# What a nanobody needs against a bacterial ABM domain

The target is an ABM domain-containing protein from bacteria, and the sequence used may be one domain of it. The binder is a nanobody of 113 residues. All structures, gains, losses and neutral effects described here are computed estimates, not measurements.

Target sequence: MFTVIYEFEVKEGREPAFREAWLALTRLIYWQAGSLGSRLHHTNTPGLMLGYAQWPSREHWRQAGTLNGPDTARARQRMGDCLLGSRVLHELDVAEDFLQSRAFAGGEMK

Starting nanobody sequence: QVQLQESGGGLVQPGGSLRLSCAASGTIRGLIQLGWYRQAPGKERELVASISHAGGTSYAESVEGRFTISRDNVKNTLYLQMNSLKPEDTAMYYCRDEFGSSWGQGTQVTVSS

Here is the predicted structure of the unmutated complex.
Amino acid sequence: MFTVIYEFEVKEGREPAFREAWLALTRLIYWQAGSLGSRLHHTNTPGLMLGYAQWPSREHWRQAGTLNGPDTARARQRMGDCLLGSRVLHELDVAEDFLQSRAFAGGEMK
Amino acid sequence: QVQLQESGGGLVQPGGSLRLSCAASGTIRGLIQLGWYRQAPGKERELVASISHAGGTSYAESVEGRFTISRDNVKNTLYLQMNSLKPEDTAMYYCRDEFGSSWGQGTQVTVSS
Repeated sequence: MFTVIYEFEVKEGREPAFREAWLALTRLIYWQAGSLGSRLHHTNTPGLMLGYAQWPSREHWRQAGTLNGPDTARARQRMGDCLLGSRVLHELDVAEDFLQSRAFAGGEMK
Repeated sequence: QVQLQESGGGLVQPGGSLRLSCAASGTIRGLIQLGWYRQAPGKERELVASISHAGGTSYAESVEGRFTISRDNVKNTLYLQMNSLKPEDTAMYYCRDEFGSSWGQGTQVTVSS
């Protein structure tokens, strides 16, 4: 599993529009490029948001960058209009995976 | 914010080649998606080519096979190699950080018939 961490510098007052555009683009990427999903996070710095995206492989992520349909172009433009800037912070491969959707119960740790 | 400046435009005969450059005031290494756009007189700006951080490229149908987008993260420069130029390629060409506010001022490409 391949993971990308993004940083977004959102213009003052534009966070609601940014989140809407991010969701539109993320849905298209999920359906068209085979993303395993993503999550957008508030950070402790005003205007700064962080994205987490999961992919089956780096090649799936590369292919997402080749999407150019009209809906994708519109969503990218809407996102860009809300941003002062953005960047890829990290490209990650899983070393160890101990995530789950529920807390561990006492006997489950074995 | 990264500031962008295009160069390399000019007058060229049909069938000729040009290489456009887009110099950035800062690093482009981490930028998610970069693109070249063009605008002919009386028309809307259109996406010509784009390249992602991962190196994924896409092209407008009208330029595929003739134009090549590339990025040099050491020189902080985006390129558009334009081959087999046609009169229809005459336009002002702009580079853009797709996930930011930055546009360049443009560079004129004129292909005279």

Residues are counted straight along each chain as shown, not by an antibody numbering scheme.

In the starting model, the nanobody's three loops (CDR1, CDR2 and CDR3) cover a patch of target helices, strands and connecting loops. In CDR1, binder G30 pairs backbone to backbone with target V88, I32 rests on target Y6, S86 and R87, and the Q33 side chain hydrogen-bonds to the backbone of target G65. In CDR2, H53 meets target W61, V88 and E91, A54 lies against W61 and R62, and S58 touches T66 and N68. In CDR3, R96 forms a salt bridge with target D81, F99 packs against L25, R76 and M79, and S101 bonds with K11 and L83. This design is the first reference, and each step is judged against the reference of the moment.

## Step 1: Q33H

What happens when binder Q33, in CDR1, becomes histidine? The glutamine side chain hydrogen-bonds to the backbone of target G65, on a helix.

Result: the substitution is predicted to be neutral, and the reference stays as it is. H33 lies against target G65 and R76 but loses the hydrogen bond. One polar contact is probably exchanged for packing of similar worth.

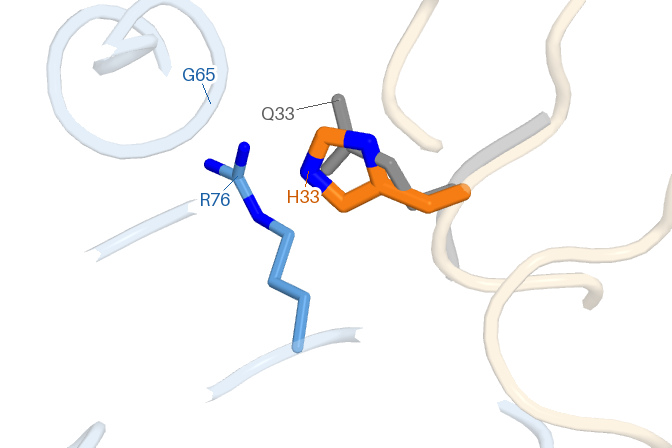
Close-up of Q33H, with the old side chain gray, the new one orange, and target residues G65 and R76 blue. Only one of the repeated predictions is pictured each time, with dashes for its possible hydrogen bonds; the text goes by what most predictions agree on, which may be fewer bonds.

## Step 2: S58D

Binder S58, in CDR2, sits against target T66 and N68, where a helix runs into a loop. Does a negatively charged aspartate suit this spot?

Result: S58D is predicted to bind worse, so it is dropped. D58 hydrogen-bonds to N68 but no longer packs on T66, and binder F99 loses its backbone hydrogen bond to target S86. The new bond apparently does not repay those losses.

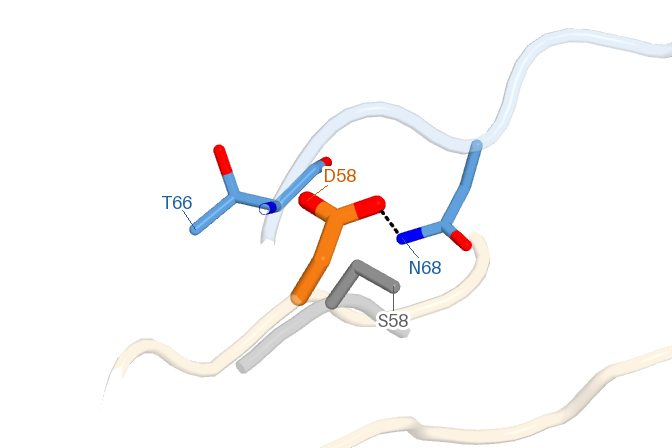
Close-up of S58D with target residues T66 and N68.

## Step 3: S58Y

The same serine, still touching target T66 and N68, is now replaced by a large aromatic residue. Does the extra size help?

Result: there is no meaningful predicted change, and S58 remains in the reference. Y58 packs on N68 and G69 instead of T66 and N68. The bigger ring shifts the contact without clearly enlarging it, which may be why nothing is gained.

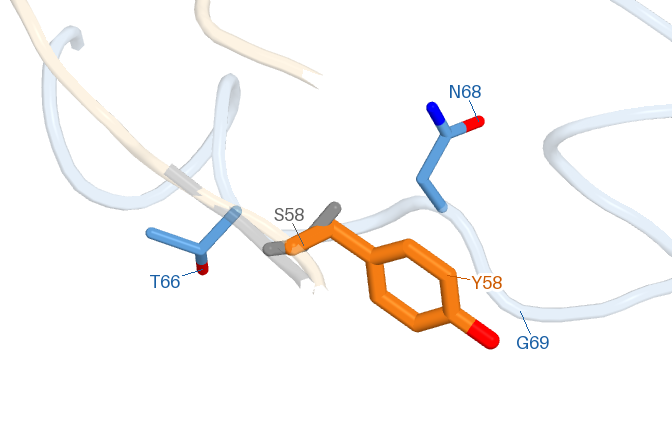
Close-up of S58Y with target residues T66, N68 and G69.

## Step 4: G30N/G55E

Two glycines change together. Binder G30, in CDR1, pairs through its backbone with target V88, on a strand. Binder G55, in CDR2, only grazes target R62. What do an asparagine and a glutamate add?

Result: the modelled interface improves, and the pair becomes the new reference. N30 keeps the backbone pairing and adds packing on target R87, while E55 still makes only slight contact with R62. The negative charge of E55 near positive R62 may help, but the two substitutions are not separated, so neither can claim the gain.

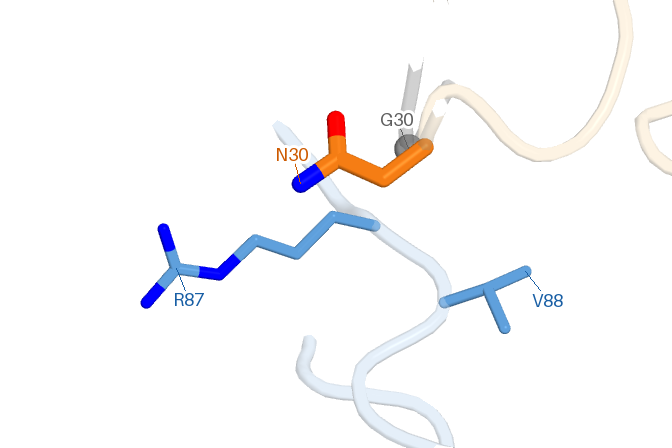
Close-up of G30N with target residues R87 and V88.

## Step 5: Q33F

Position 33 returns, with Q33 still bonded to the backbone of target G65. Would a fully hydrophobic aromatic ring do better than this polar side chain?

Result: Q33F is predicted to be beneficial, and F33 enters the reference. It packs on target G65 and R76, as H33 did in step 1. This time, though, binder E98 forms a salt bridge with R76 and S50 hydrogen-bonds to it, while R96 gives up its salt bridge with D81. The new charge pairing at R76 is a likely contributor.

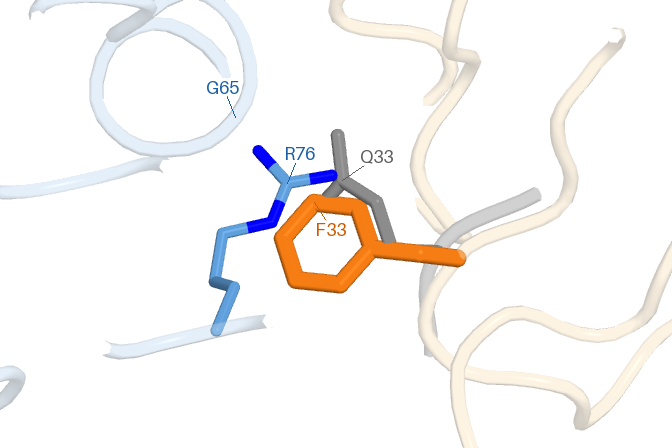
Close-up of Q33F with target residues G65 and R76.

## Step 6: Y59V

Binder Y59, in CDR2, reaches target N68 through a backbone hydrogen bond. Does it matter if its aromatic side chain shrinks to valine?

Result: the prediction is neutral, and Y59 is kept. V59 makes the same backbone bond, although neighboring S58 loses its packing on target T66. Since the listed contact does not involve the side chain, a small effect is unsurprising.

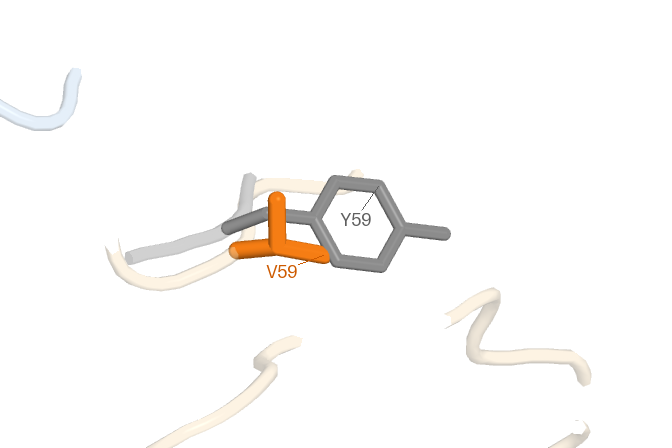
Close-up of Y59V, with no target residue close enough to be drawn.

## Step 7: F33L/S52G

Binder F33 packs on target G65 and R76, and S52, in CDR2, brushes G65. What follows if the first becomes leucine and the second glycine?

Result: the modelled interface deteriorates sharply, and both substitutions are rejected. L33 touches only R76, and G52 has no lasting target contact. E98 and S50 both lose their bonds to R76, while R96 regains its salt bridge with D81. Losing the aromatic ring may loosen the arrangement around R76, but S52G changed at the same time.

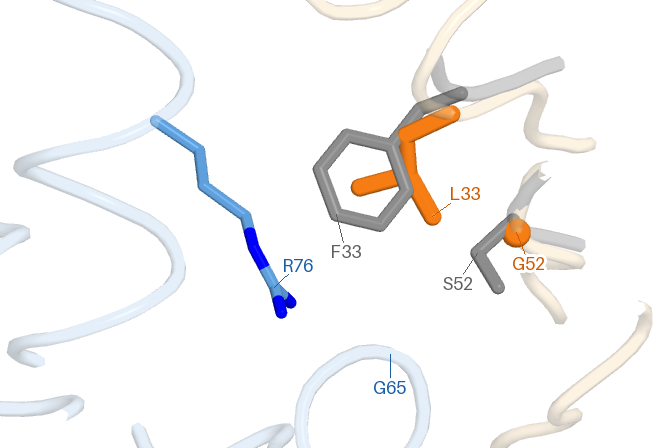
Close-up of F33L/S52G with target residues G65 and R76.

## Step 8: E98F

Binder E98, in CDR3, forms a salt bridge with target R76. Can an aromatic phenylalanine stand in for its negative charge?

Result: E98F is predicted to bind worse, and E98 stays. F98 makes only light contact with target R76 and G80, and the S50 bond to R76 disappears too. Phenylalanine has no charge to pair with the arginine, which probably explains much of the loss.

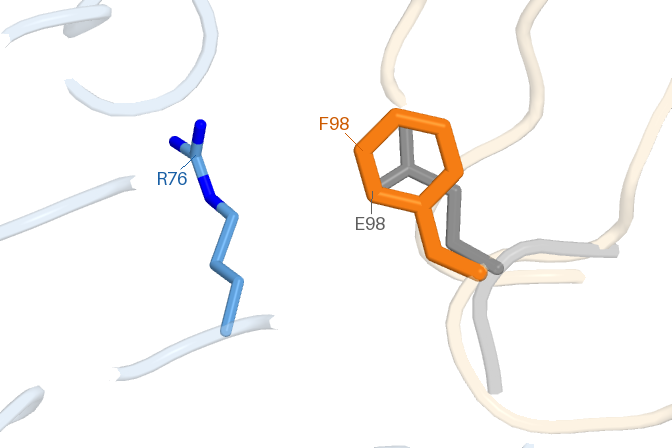
Close-up of E98F with target residue R76.

## Step 9: T57W

Binder T57, in CDR2, makes only glancing contact with target T66. Does a much larger tryptophan gain more of the surface?

Result: no real change is predicted, so the reference keeps T57. W57 still does no more than graze T66. The added bulk probably points to little that it can use.

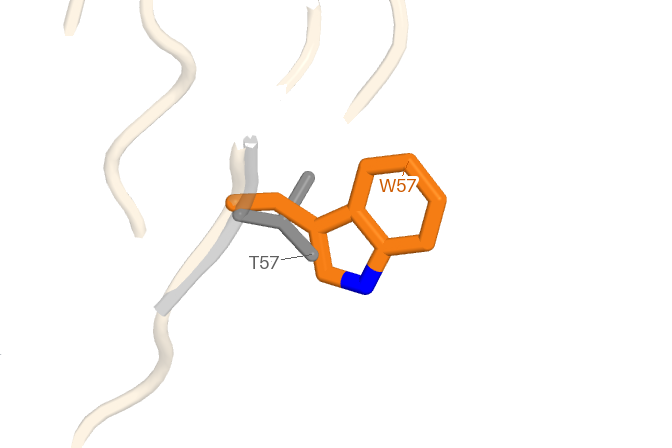
Close-up of T57W, with no target residue close enough to be drawn.

## Step 10: N30I/I32F

Two CDR1 residues change at once. Binder N30 holds target V88 through its backbone, and I32 packs on target Y6, S86 and R87. Do isoleucine and phenylalanine fit in their places?

Result: the pair is predicted to bind far worse and is discarded. The model gives neither new residue a reliable placement against the target, so there are no contacts from which to explain the drop or to divide the blame.

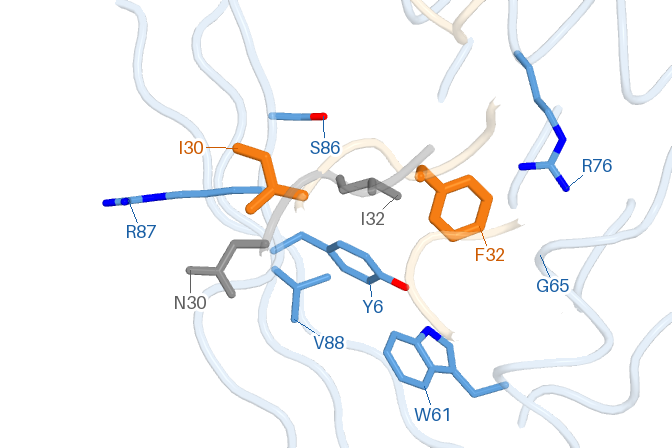
Close-up of N30I/I32F with target residues Y6, W61, G65, R76, S86, R87 and V88.

## Step 11: G100L

Binder G100, in CDR3, lies lightly against target G80, L83 and L84. Is there room here for a leucine side chain?

Result: G100L is predicted to be strongly deleterious, and the glycine remains. L100 cannot be placed with confidence, so the contacts offer no direct explanation. The added size may simply not fit so close to the target.

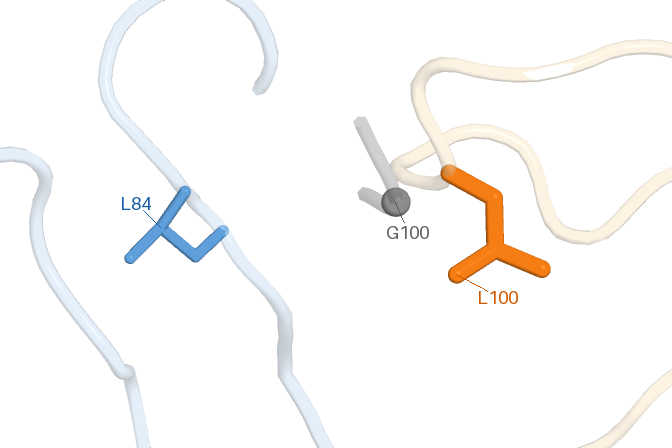
Close-up of G100L with target residue L84.

## Step 12: I32T/F33S

Here two hydrophobic CDR1 residues become small and polar. Binder I32 packs on target Y6, S86 and R87, and F33 on G65 and R76. Can hydrogen bonds replace that packing?

Result: the modelled interface becomes far worse, and the reference is unchanged. T32 hydrogen-bonds with S86 and R87, and S33 with R76, yet the S50 bond to R76 is lost. The new polar contacts apparently cannot make up for the missing hydrophobic bulk, though the two positions are not separated.

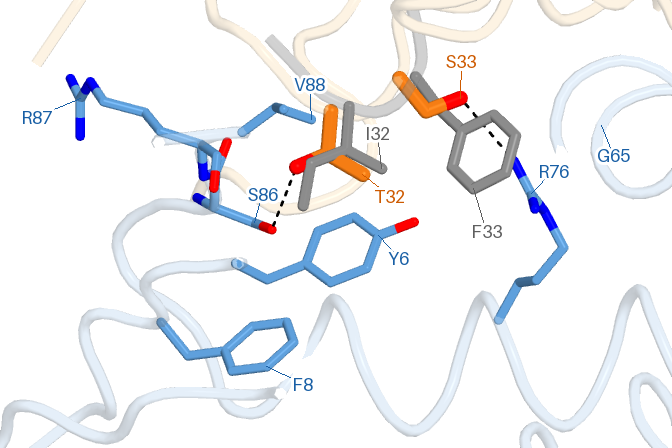
Close-up of I32T/F33S with target residues Y6, F8, G65, R76, S86, R87 and V88.

## Step 13: S58G

Binder S58 still packs on target T66 and N68. What if its side chain is removed altogether?

Result: S58G is predicted to be deleterious, and S58 is retained. G58 barely reaches T66 and N68, even though E98 adds some packing on R76. With no side chain, glycine has little to offer this part of the target.

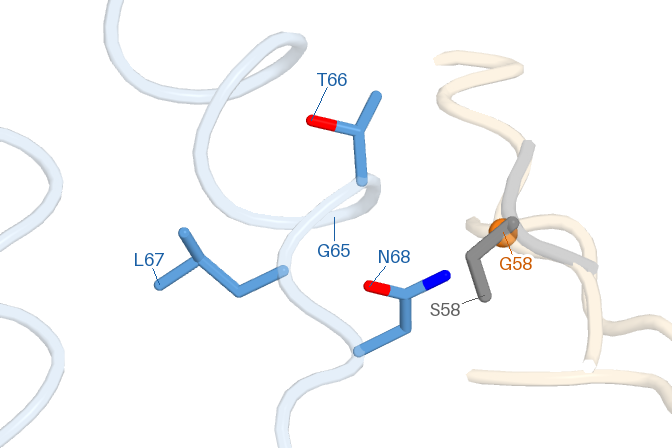
Close-up of S58G with target residues G65, T66, L67 and N68.

## Step 14: F33Y/E55G

Binder F33 packs on target G65 and R76, while E55 lightly touches R62. How does the interface respond to a tyrosine at 33 together with a return to glycine at 55?

Result: the pair is predicted to be neutral, and F33 and E55 stay in the reference. Y33 still packs on R76 but not on G65, and G55 grazes R62 much as E55 did. Tyrosine preserves the aromatic ring, which may be why little changes, although opposing effects could also cancel.

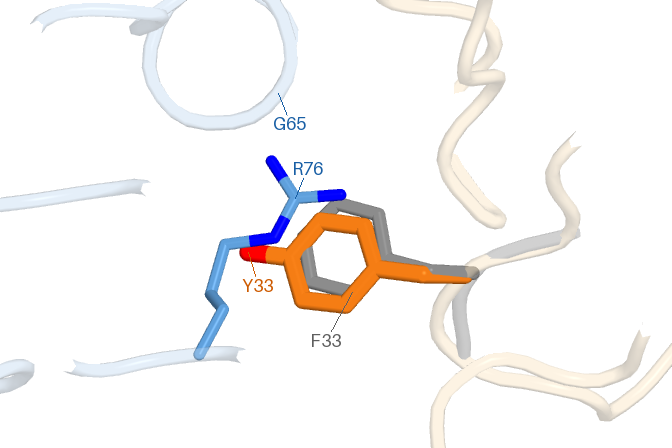
Close-up of F33Y with target residues G65 and R76.

## Step 15: T57V/F99S

Binder T57 only skims target T66. F99, in CDR3, packs on target M79, G80, L83 and S86, and pairs through its backbone with G85. What do valine and serine do here?

Result: the double substitution is predicted to bind worse and is not kept. V57 touches T66 as lightly as before. S99 hydrogen-bonds to S86 but no longer reaches M79 or G80. Losing the large aromatic side chain is the likelier cause, though the substitutions were made together.

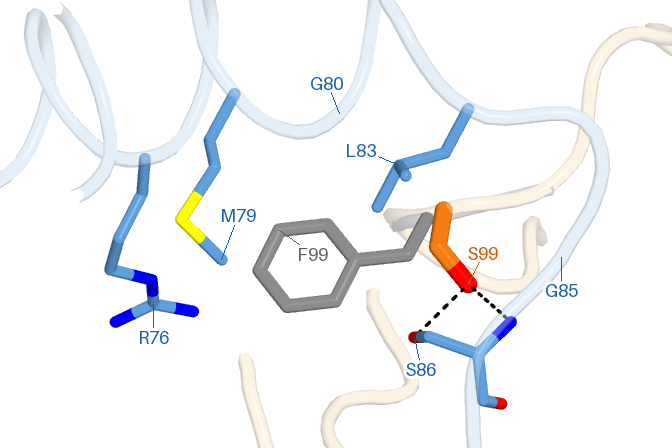
Close-up of F99S with target residues R76, M79, G80, L83, G85 and S86.

## Step 16: H53S

Binder H53, in CDR2, packs on target W61, V88 and E91 and hydrogen-bonds to E91. Can a small serine take over?

Result: H53S is predicted to be beneficial, and S53 joins the reference. S53 barely meets W61 and V88, and the E91 bond is gone. F33 also stops packing on G65, and S58 on T66. The contacts therefore do not explain the gain; the smaller residue may let N30 settle against V88, which it now packs on.

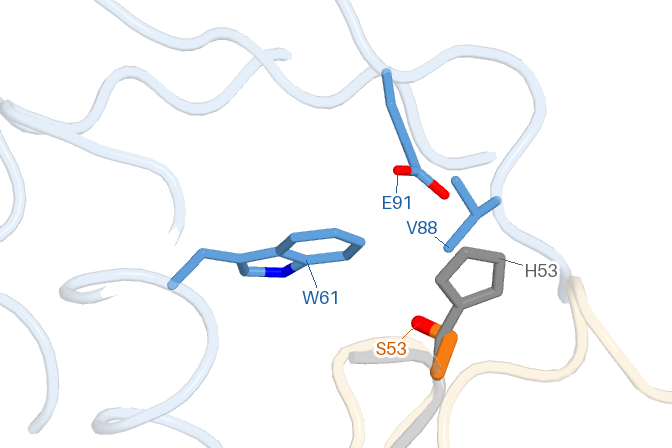
Close-up of H53S with target residues W61, V88 and E91.

## Step 17: F33V

In the current reference, binder F33 packs on target R76 alone. Is a smaller hydrophobic residue enough?

Result: the modelled interface deteriorates, so F33 holds its place. V33 scarcely touches R76, and both the S50 hydrogen bond and the E98 salt bridge to that arginine vanish. Valine is probably too small to support the cluster around R76.

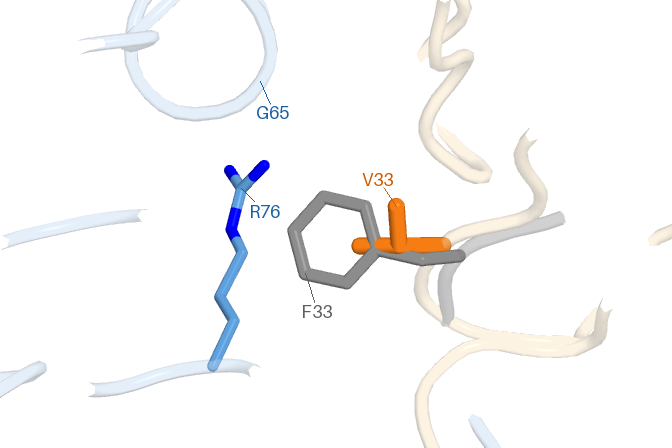
Close-up of F33V with target residues G65 and R76.

## Step 18: N30Y/F33L

Binder N30 pairs with target V88 through its backbone and packs on it, and F33 packs on R76. What happens with tyrosine at 30 and leucine at 33?

Result: the pair is predicted to bind worse, and the reference stands. Y30 keeps the backbone pairing but not the packing on V88. L33 still packs on R76, yet S50 and E98 lose their bonds to it. The missing aromatic ring at 33 may again matter, but Y30 could share the blame.

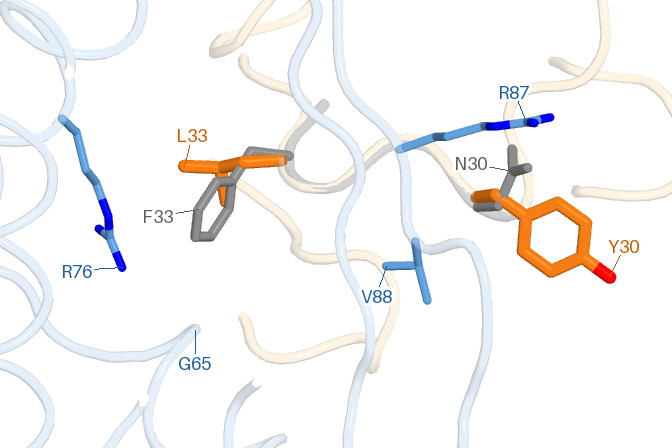
Close-up of N30Y/F33L with target residues G65, R76, R87 and V88.

## The design that comes out ahead

The overall best is the reference set in step 16, which carries G30N, G55E, Q33F and H53S. It is predicted to bind far better than the starting design, and its modelled interface is confident.

Final nanobody sequence: QVQLQESGGGLVQPGGSLRLSCAASGTIRNLIFLGWYRQAPGKERELVASISSAEGTSYAESVEGRFTISRDNVKNTLYLQMNSLKPEDTAMYYCRDEFGSSWGQGTQVTVSS

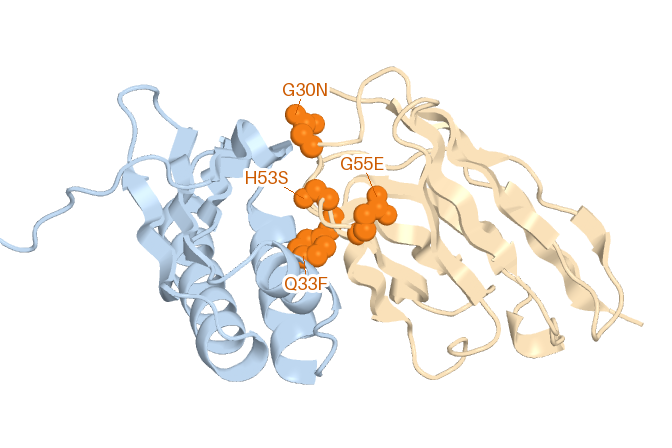
The whole final complex, with the target pale blue, the binder pale orange, and the side chains that differ from the start shown as orange spheres.

## What this target wants from a binder

The predictions favor a binder built around target R76. Position 33 should carry an aromatic side chain: phenylalanine improves on glutamine, and tyrosine appears tolerated, while valine is worse alone and leucine and serine are worse in combinations. Position 98 should keep its negative charge to pair with R76.

Around that center, a large aromatic residue at 99 suits the surface near M79 and G80, and isoleucine at 32 suits Y6, S86 and R87, though the evidence at both positions comes from paired substitutions. Position 100 favors glycine, since leucine is costly. Position 58 favors serine; tyrosine is tolerated, but aspartate and glycine are not. Position 53 favors small serine over histidine, for reasons the contacts leave open.

Asparagine at 30 and glutamate at 55 help as a pair, with their separate shares unknown. Positions 57 and 59 look tolerant and offer little to gain. The main things to avoid are shrinking the aromatic residue at 33, removing the charge at 98, adding bulk at 100, and trusting new hydrogen bonds to replace lost hydrophobic packing.